Designing a minibinder against uridine phosphorylase

The binder covers a largely hydrophobic surface of uridine phosphorylase from Enterobacteriaceae, where an exposed strand edge lies near helices and a rim of charged side chains. The starting design, 77 residues long, lays its first strand along that edge and its first helix across the neighboring surface.

Target sequence: MSKSDVFHLGLTKNDLQGAQLAIVPGDPERVEKIAALMDKPVKLASHREFTSWRAELDGKAVIVCSTGIGGPSTSIAVEELAQLGIRTFLRIGTTGAIQPHINVGATFW

Starting binder: MSRRRRFYVEVILLGVGTLTLEFSVDDDEDEEAVDRFLVKAAKEILEIMEEDEEESEEERLLRKYLIIVDYFRRFFA

The predicted pose of the binder on its target:
């Protein structure tokens, strides 16, 4: 088995099956629930706060991978998935109080 | 009085930018509703990212970013 593993997630590039999108919740217990809403969910790895599953949407592979709580572990998960080829991430988080409308934050400058 | 949970969603396009969206859902329906929203959003993002690469990479990625913004705005309008 090729060990192009990243140090924290315990994944190989082949595990991703060409996925280009990862859904990255903070809580590892939500990973399985999210994957189960898609097709062909399969668990890939579980290492500390990093639990990873693969599933399919319309025949395309999607990764669901928990990031743990906080910025440093989120950066680790995103960076390691990017090393494996993922360029688009859909992250979910919580805040204490939010207005009922959508605020769009742009990072262009 | 309100039984609403608040969430934010970040769409990260490496090398392009990050879109942050904030919204709330009813507390008693938020877990499944949030998960289903994420799956729907993932499906739309995948469709947008699959478009042919006939334009410059920079221009294409910006267009894709704006389409994603518009999708999320309409989803909660």
């Amino acid at each position: 088995m090729s060990k192009s593993d990243v140090f924290h997630l315990g994944l190989t590039k082949n595990d991703l099956q060409g996925a280009q999108l990862a859904i990255v919740p903070g809580d590892p217990e939500r990973v399985e629930k999210i994957a189960a809403l898609m097709d062909k969910p399969v668990k890939l790895a579980s290492h500390r706060e990093f639990t990873s599953w693969r599933a399919e949407l319309d025949g395309k592979a999607v990764i669901v991978c928990s990031t743990g709580i906080g910025g440093p572990s989120t950066s680790i998960a995103v960076e390691e998935l990017a090393q494996l080829g993922i360029r688009t991430f859909l992250r979910i988080g919580t805040t204490g109080a939010i207005q009922p409308h959508i605020n769009v934050g742009a990072t262009f400058w | 009085m309100s039984r609403r949970r608040r969430f934010y969603v970040e769409v990260i396009l490496l090398g392009v930018g990050t879109l942050t969206l904030e919204f709330s859902v009813d507390d008693d329906e938020d877990e499944e509703a949030v998960d289903r929203f994420l799956v729907k959003a993932a499906k739309e993002i995948l469709e947008i990212m699959e478009e042919d690469e006939e334009e410059s990479e920079e221009e294409r990625l910006l267009r894709k970013y704006l389409i994603i913004v518009d999708y999320f705005r309409r989803f909660f309008a």

All structures and binding effects described here are computed, and only experiments could confirm them. Each trial is compared with the reference, the best design so far. Residues belong to the binder unless marked as the target's.

1. Leu19, on the second strand, rests against target Val104. Is predicted binding preserved, improved or reduced following Leu19→Glu? Preserved. The glutamate finds no lasting partner, which suggests that the leucine's contact is dispensable. As with every tie, the reference stays unchanged.

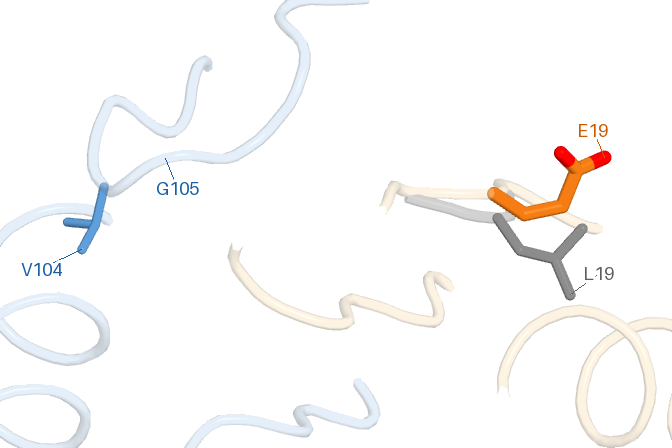
Leu19→Glu near target Val104 and Gly105, with the old side chain gray, the new one orange and the target's residues blue. Dashes in these pictures mark polar contacts in a single prediction; the text goes by what most predictions agree on, which may be fewer bonds.

2. Val11, on the first strand, grazes target Phe89 and Leu90. Is modelled binding impaired by Val11→Leu? No, it is preserved. Leucine only brushes target Thr88 and Phe89, so its extra carbon seems to add little. The swap is not kept.

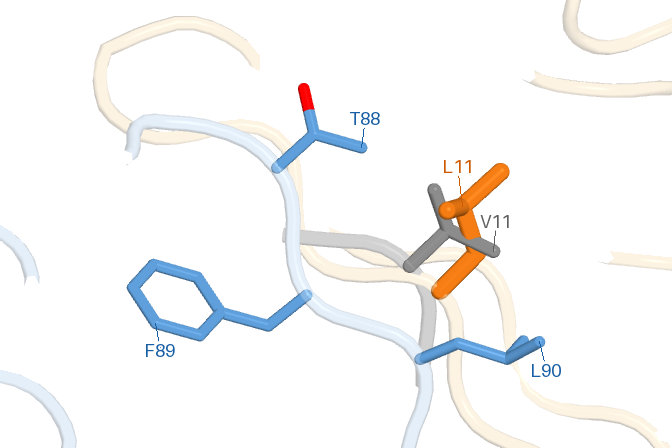
Val11→Leu beside target Thr88, Phe89 and Leu90.

3. First-strand Phe7 lies against target Ile92 and Thr94, and Leu19 against target Val104. Glu47, on the first helix, sits near the similarly charged target Asp58, while terminal Ala77 has no stable contact. Together, Phe7→Tyr, Leu19→Glu, Glu47→Arg and Ala77→Gln would impair recognition of the target. True? Not true; predicted recognition improves, and this becomes the reference. Tyr7 keeps the old ring's partners, and the other new residues make no steady contact. The binder shifts, bringing Phe23 onto target Ile92 and Phe72 onto target Leu90. Relief of repulsion at position 47 is a plausible contributor, but no swap can be credited alone.

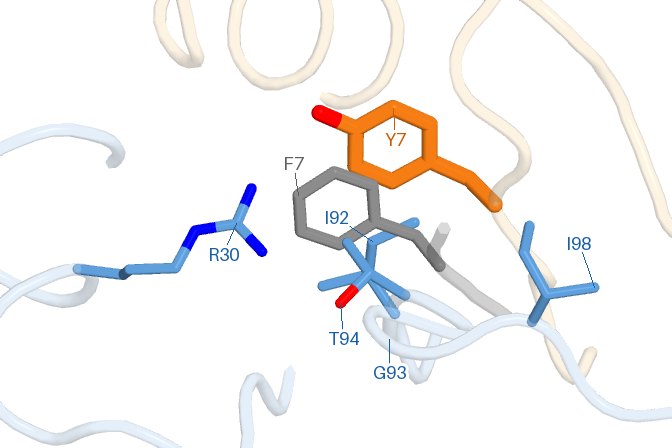
Phe7→Tyr with target Ile92, Gly93 and Thr94.

4. Tyr8, on the first strand, forms a backbone hydrogen bond with target Gly93 and lies over target Gly93 and Thr94. Ile45, on the first helix, meets target Leu21 and Leu90. How does predicted binding fare after Tyr8→Gly and Ile45→Asp? It falls sharply, and the pair is dropped. The binder can no longer be placed reliably, leaving no contacts to interpret. Glycine may loosen the strand, and aspartate may be costly to bury among leucines; either could be responsible.

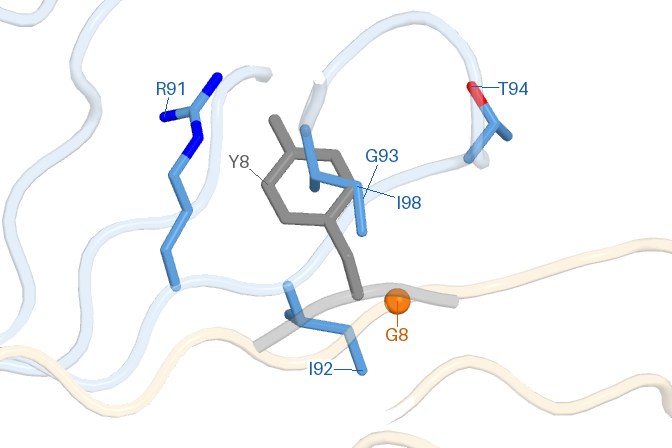
Tyr8→Gly with target Arg91, Ile92, Gly93 and Thr94.

5. Along the first helix, Val34 touches target Ile92, Asp35 target Ile34, and Arg36 target Leu37. Salt bridges join Asp35 to target Arg30 and Glu50 to target Lys60. Is computed binding impaired by Val34→Glu, Asp35→Ser, Arg36→Met and Glu50→Gln? Yes, and the reference stands. Glu34 takes over the bridge to target Arg30, but Ser35 and Met36 hardly reach the target, and Gln50 touches target Lys60 without pairing charges. The relocated bridge apparently cannot offset the other changes, whose separate costs are unknown.

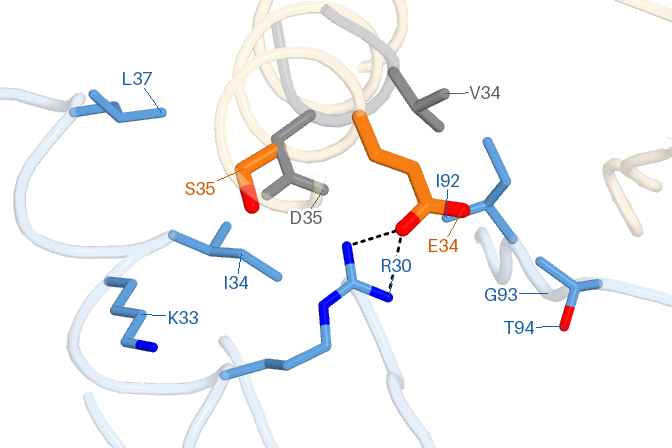
Asp35→Ser and Val34→Glu near target Arg30, Ile34, Leu37 and Ile92.

6. Glu32, early in the first helix, skims target Leu37. Glu32→Met would impair recognition. True? Not true; modelled recognition stays steady. Methionine settles against that leucine, but the contact may be too peripheral to matter, and the swap is left behind.

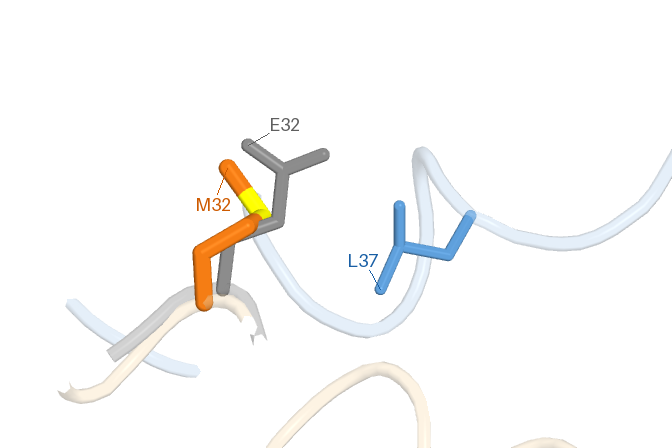
Glu32→Met beside target Leu37.

7. Leu46, on the first helix, nestles among target Leu21, Leu57 and Lys60. Does Leu46→Tyr preserve, improve or reduce predicted binding? It preserves it, so the reference is unchanged. Tyrosine hydrogen-bonds to the backbone of target Gln20, Leu21 and Ala61 and reaches target Val62. However, it leaves target Leu57, and Leu38 loses target Leu90, so gains and losses may cancel.

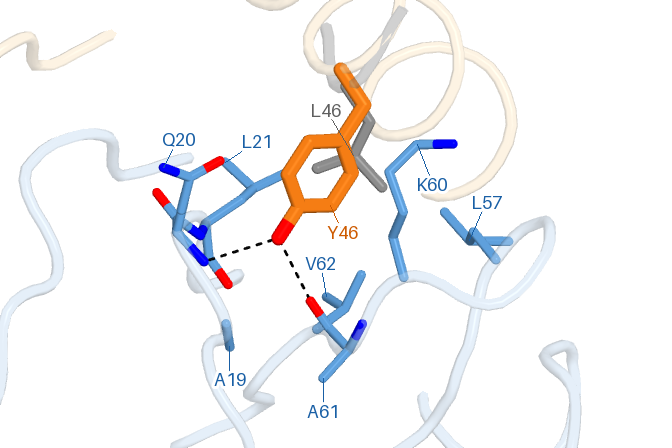
Leu46→Tyr among target Gln20, Leu21, Leu57, Lys60, Ala61 and Val62.

8. First-strand Arg6 lightly touches target Thr94 and Thr95, while Phe37, on the first helix, has no regular target partner. Is binding expected to suffer from Arg6→Tyr and Phe37→Thr? Not at all; it is predicted to strengthen, and both swaps enter the reference. Tyr6 leans on target Thr95 and forms a backbone hydrogen bond with it. Longer strand pairing could explain the gain, since tyrosine suits strands, though Thr37 may contribute indirectly.

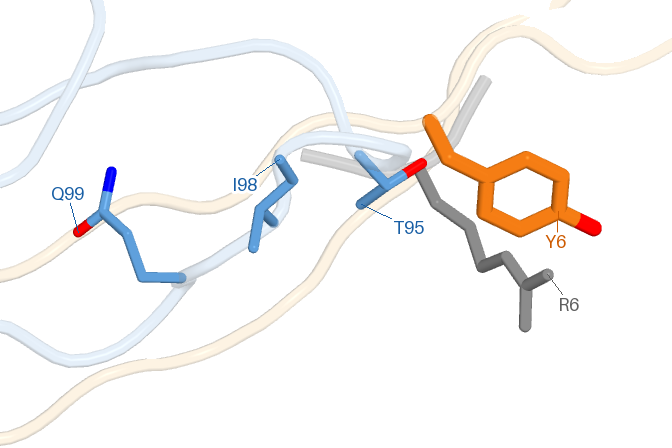
Arg6→Tyr near target Thr95, Ile98 and Gln99.

9. First-strand Val9 grazes target Leu90 and Arg91. On the first helix, Val39 fits against target Leu37, Met38 and Leu57, Ile45 meets target Leu90, and Glu50 pairs with target Lys60. Val9→Trp, Val39→Ile, Ile45→Phe and Glu50→Asp would together impair recognition. True? True; predicted recognition is severely impaired, and the set is discarded. Ile39 and Asp50 retain their predecessors' contacts. Trp9 scarcely reaches target Arg91, Phe45 moves to target Leu21 and Thr88, and Ala42 loses target Ile23. The bulky rings may disturb a close fit, though neither is tested alone.

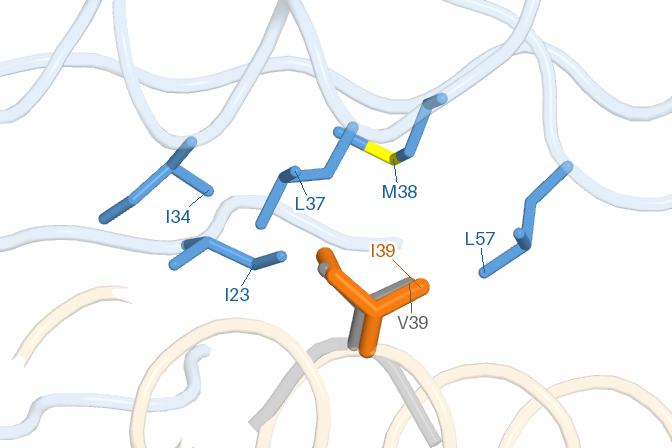
Val39→Ile among target Ile23, Leu37, Met38 and Leu57.

10. Glu32 now rests on target Leu37, and Glu50 still bridges to target Lys60. Is modelled binding preserved, improved or reduced following Glu32→Gln and Glu50→Arg? Preserved, and neither swap is kept. Both new side chains make only glancing contact with those partners. Since even charge reversal is tolerated, the bridge at position 50 probably contributes little.

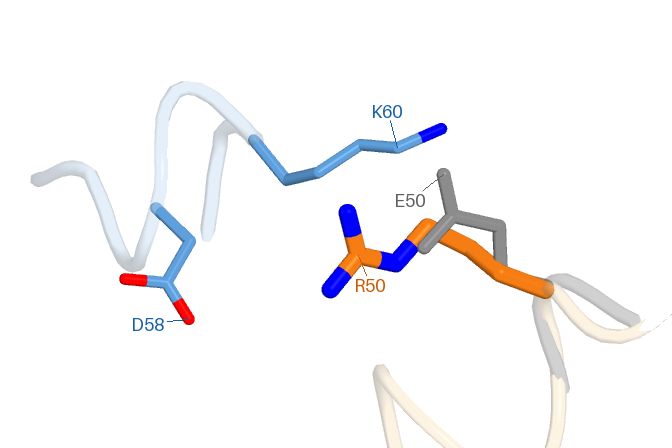
Glu50→Arg near target Asp58 and Lys60.

11. Leu61, on the second helix, makes no sustained contact with the target. Is predicted binding impaired by Leu61→Phe? Not at all; it is greatly enhanced, giving a new reference. Phe61 has no steady target partner either. Elsewhere, Val9, Val11 and Leu13 gain packing against target Ile92, Leu90 and Arg87, respectively, while Tyr6, Tyr7 and Leu13 lose it against target Thr95, Ile92 and Thr88. The ring may reseat the strand by altering the binder's own packing, but the contacts do not clearly explain so large a gain.

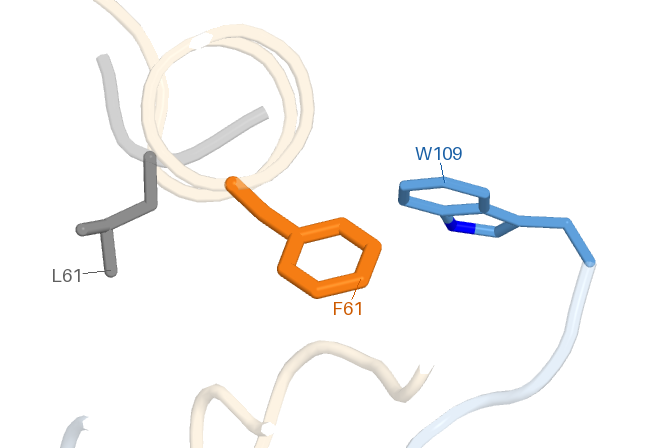
Leu61→Phe with target Trp109, the old binder laid onto the new pose.

12. Glu22, on the second strand, has no stable target partner in the reference. Glu22→His would impair recognition. True? Not true; computed recognition holds steady. Histidine just brushes target Ile102, seemingly too lightly to help, and is not adopted.

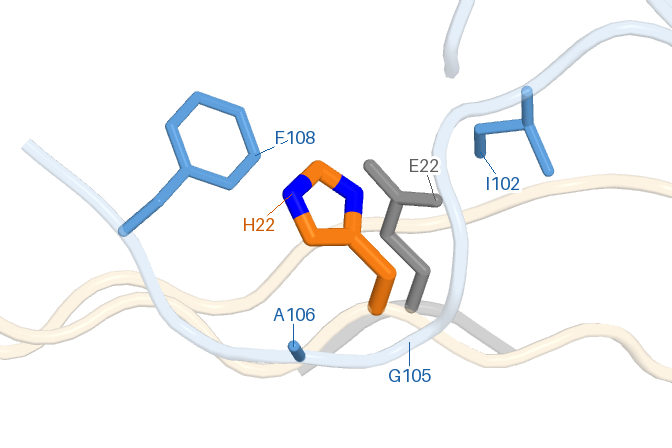
Glu22→His near target Ile102, Gly105, Ala106 and Phe108.

13. First-strand Glu10 holds target Arg91 through packing, a salt bridge and a backbone hydrogen bond, while Val11 sits against target Leu90. What happens to predicted binding after Glu10→Gln and Val11→Leu? It is preserved, and the reference stays. Gln10 keeps the backbone bond and replaces the bridge with a hydrogen bond; Leu11 only skims target Thr88, Phe89 and Leu90. The charge at position 10 appears optional.

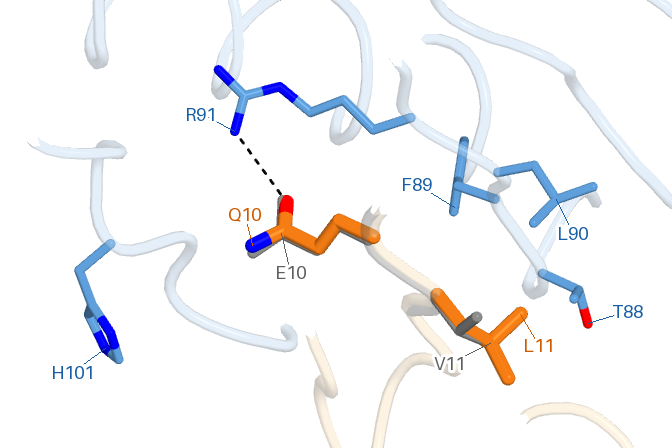
Glu10→Gln and Val11→Leu along target Thr88, Phe89, Leu90 and Arg91.

14. Ile12, on the first strand, presses against target Phe89 and pairs with its backbone. Is modelled binding impaired by Ile12→Thr? Yes, so isoleucine stays. Threonine keeps the backbone bond but loses the packing, and the binder shifts, undoing the contacts gained in trial 11. Both side chains are branched and suit strands, so the likely cause is setting a smaller, more polar group against the aromatic ring.

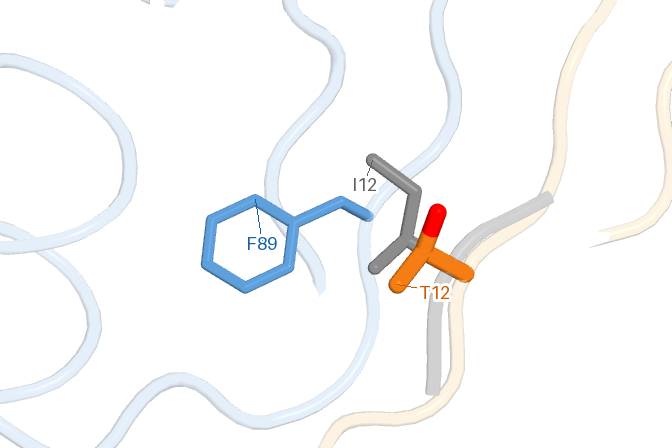
Ile12→Thr beside target Phe89.

15. Glu10 bridges to target Arg91, and Glu22 remains without a target partner. Combining Glu10→Gln with Glu22→His would impair recognition. True? Not true; predicted recognition is about the same, and the pair is not kept. Gln10 retains only its backbone bond to target Arg91, while His22 lies against target Ile102. Again, the salt bridge seems expendable.

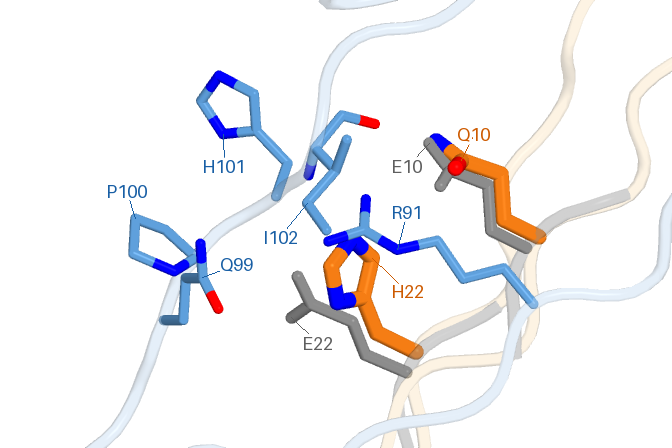
Glu10→Gln and Glu22→His near target Arg91, His101 and Ile102.

16. Tyr6 pairs with the backbone of target Thr95, while Glu10, Asp35 and Glu50 bridge to target Arg91, Arg30 and Lys60, respectively. Is computed binding preserved, improved or reduced following Tyr6→Gln, Glu10→Asn, Asp35→Trp and Glu50→Trp? Greatly reduced, and the reference stands. Gln6 and Asn10 keep their backbone bonds, but those salt bridges vanish. Trp35 lies against target Arg30, Ile34 and Ile92, and Trp50 against target Gln20 and Lys60. Losing Asp35 is a suspect, as in trial 5, but added bulk or the combined loss of charges could also explain the fall.

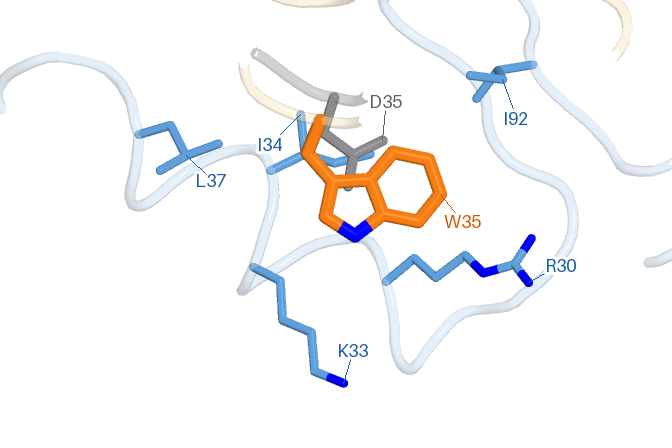
Asp35→Trp among target Arg30, Ile34, Leu37 and Ile92.

17. Glu50 both touches target Lys60 and pairs with its charge. Is predicted binding impaired by Glu50→Met alone? No, it is preserved, leaving the reference in place. Methionine still lies along the lysine without a bridge. Salt bridges at an interface's rim often yield little because water competes for both charges, and that may apply here.

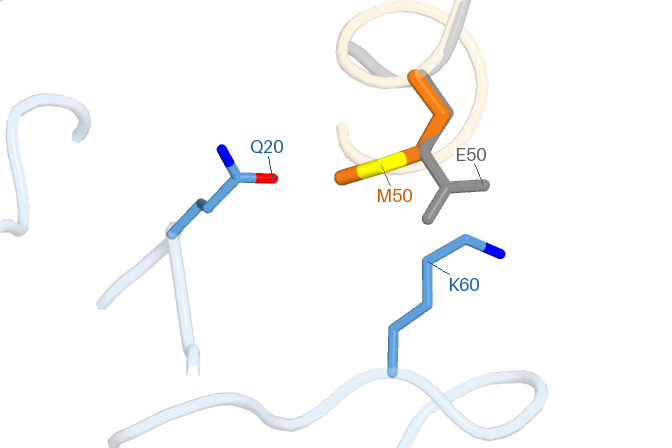
Glu50→Met near target Gln20 and Lys60.

The best design overall comes from trial 11 and is predicted to bind far better than the start. It carries Arg6→Tyr, Phe7→Tyr, Leu19→Glu, Phe37→Thr, Glu47→Arg, Leu61→Phe and Ala77→Gln.

Final binder: MSRRRYYYVEVILLGVGTETLEFSVDDDEDEEAVDRTLVKAAKEILRIMEEDEEESEEERFLRKYLIIVDYFRRFFQ

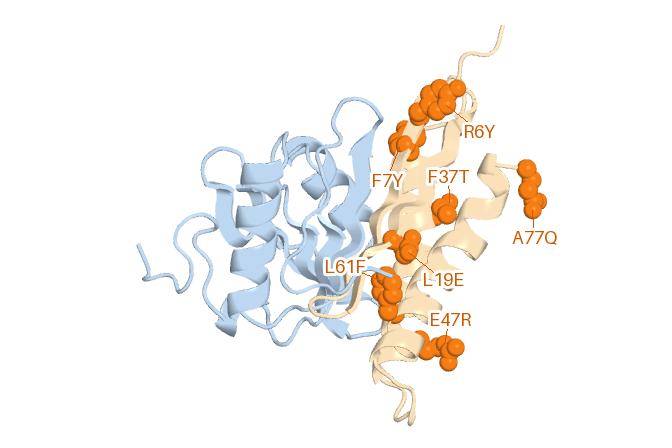
The final complex, with the target pale blue, the binder pale orange and the side chains that differ from the start as orange spheres.

The predictions favor a binder strand whose positions 6, 8, 10, 12 and 14 pair with the backbone of target Thr95, Gly93, Arg91, Phe89 and Arg87. Side chains matter too: position 12 does better with hydrophobic isoleucine than with threonine against target Phe89. The best design has tyrosines at positions 6 to 8, although none is tested alone. The clearest single gain comes from phenylalanine at position 61, apparently acting indirectly.

On the first helix, the favored design places aliphatic Leu38, Val39, Ile45 and Leu46 over the hydrophobic patch around target Leu21, Leu37, Leu57 and Leu90, and tyrosine is also tolerated at 46. Grouped swaps tentatively support keeping aspartate at 35, opposite target Arg30, and avoiding an acid at 47, near target Asp58. Positions 10, 22, 32 and 50 can each give up their negative charge with little predicted effect.

Besides threonine at 12, the changes to avoid are those seen in the most damaging combinations: glycine at 8 with a charge at 45, large rings at 9 and 45, and tryptophans at 35 and 50 accompanied by a broad loss of salt bridges.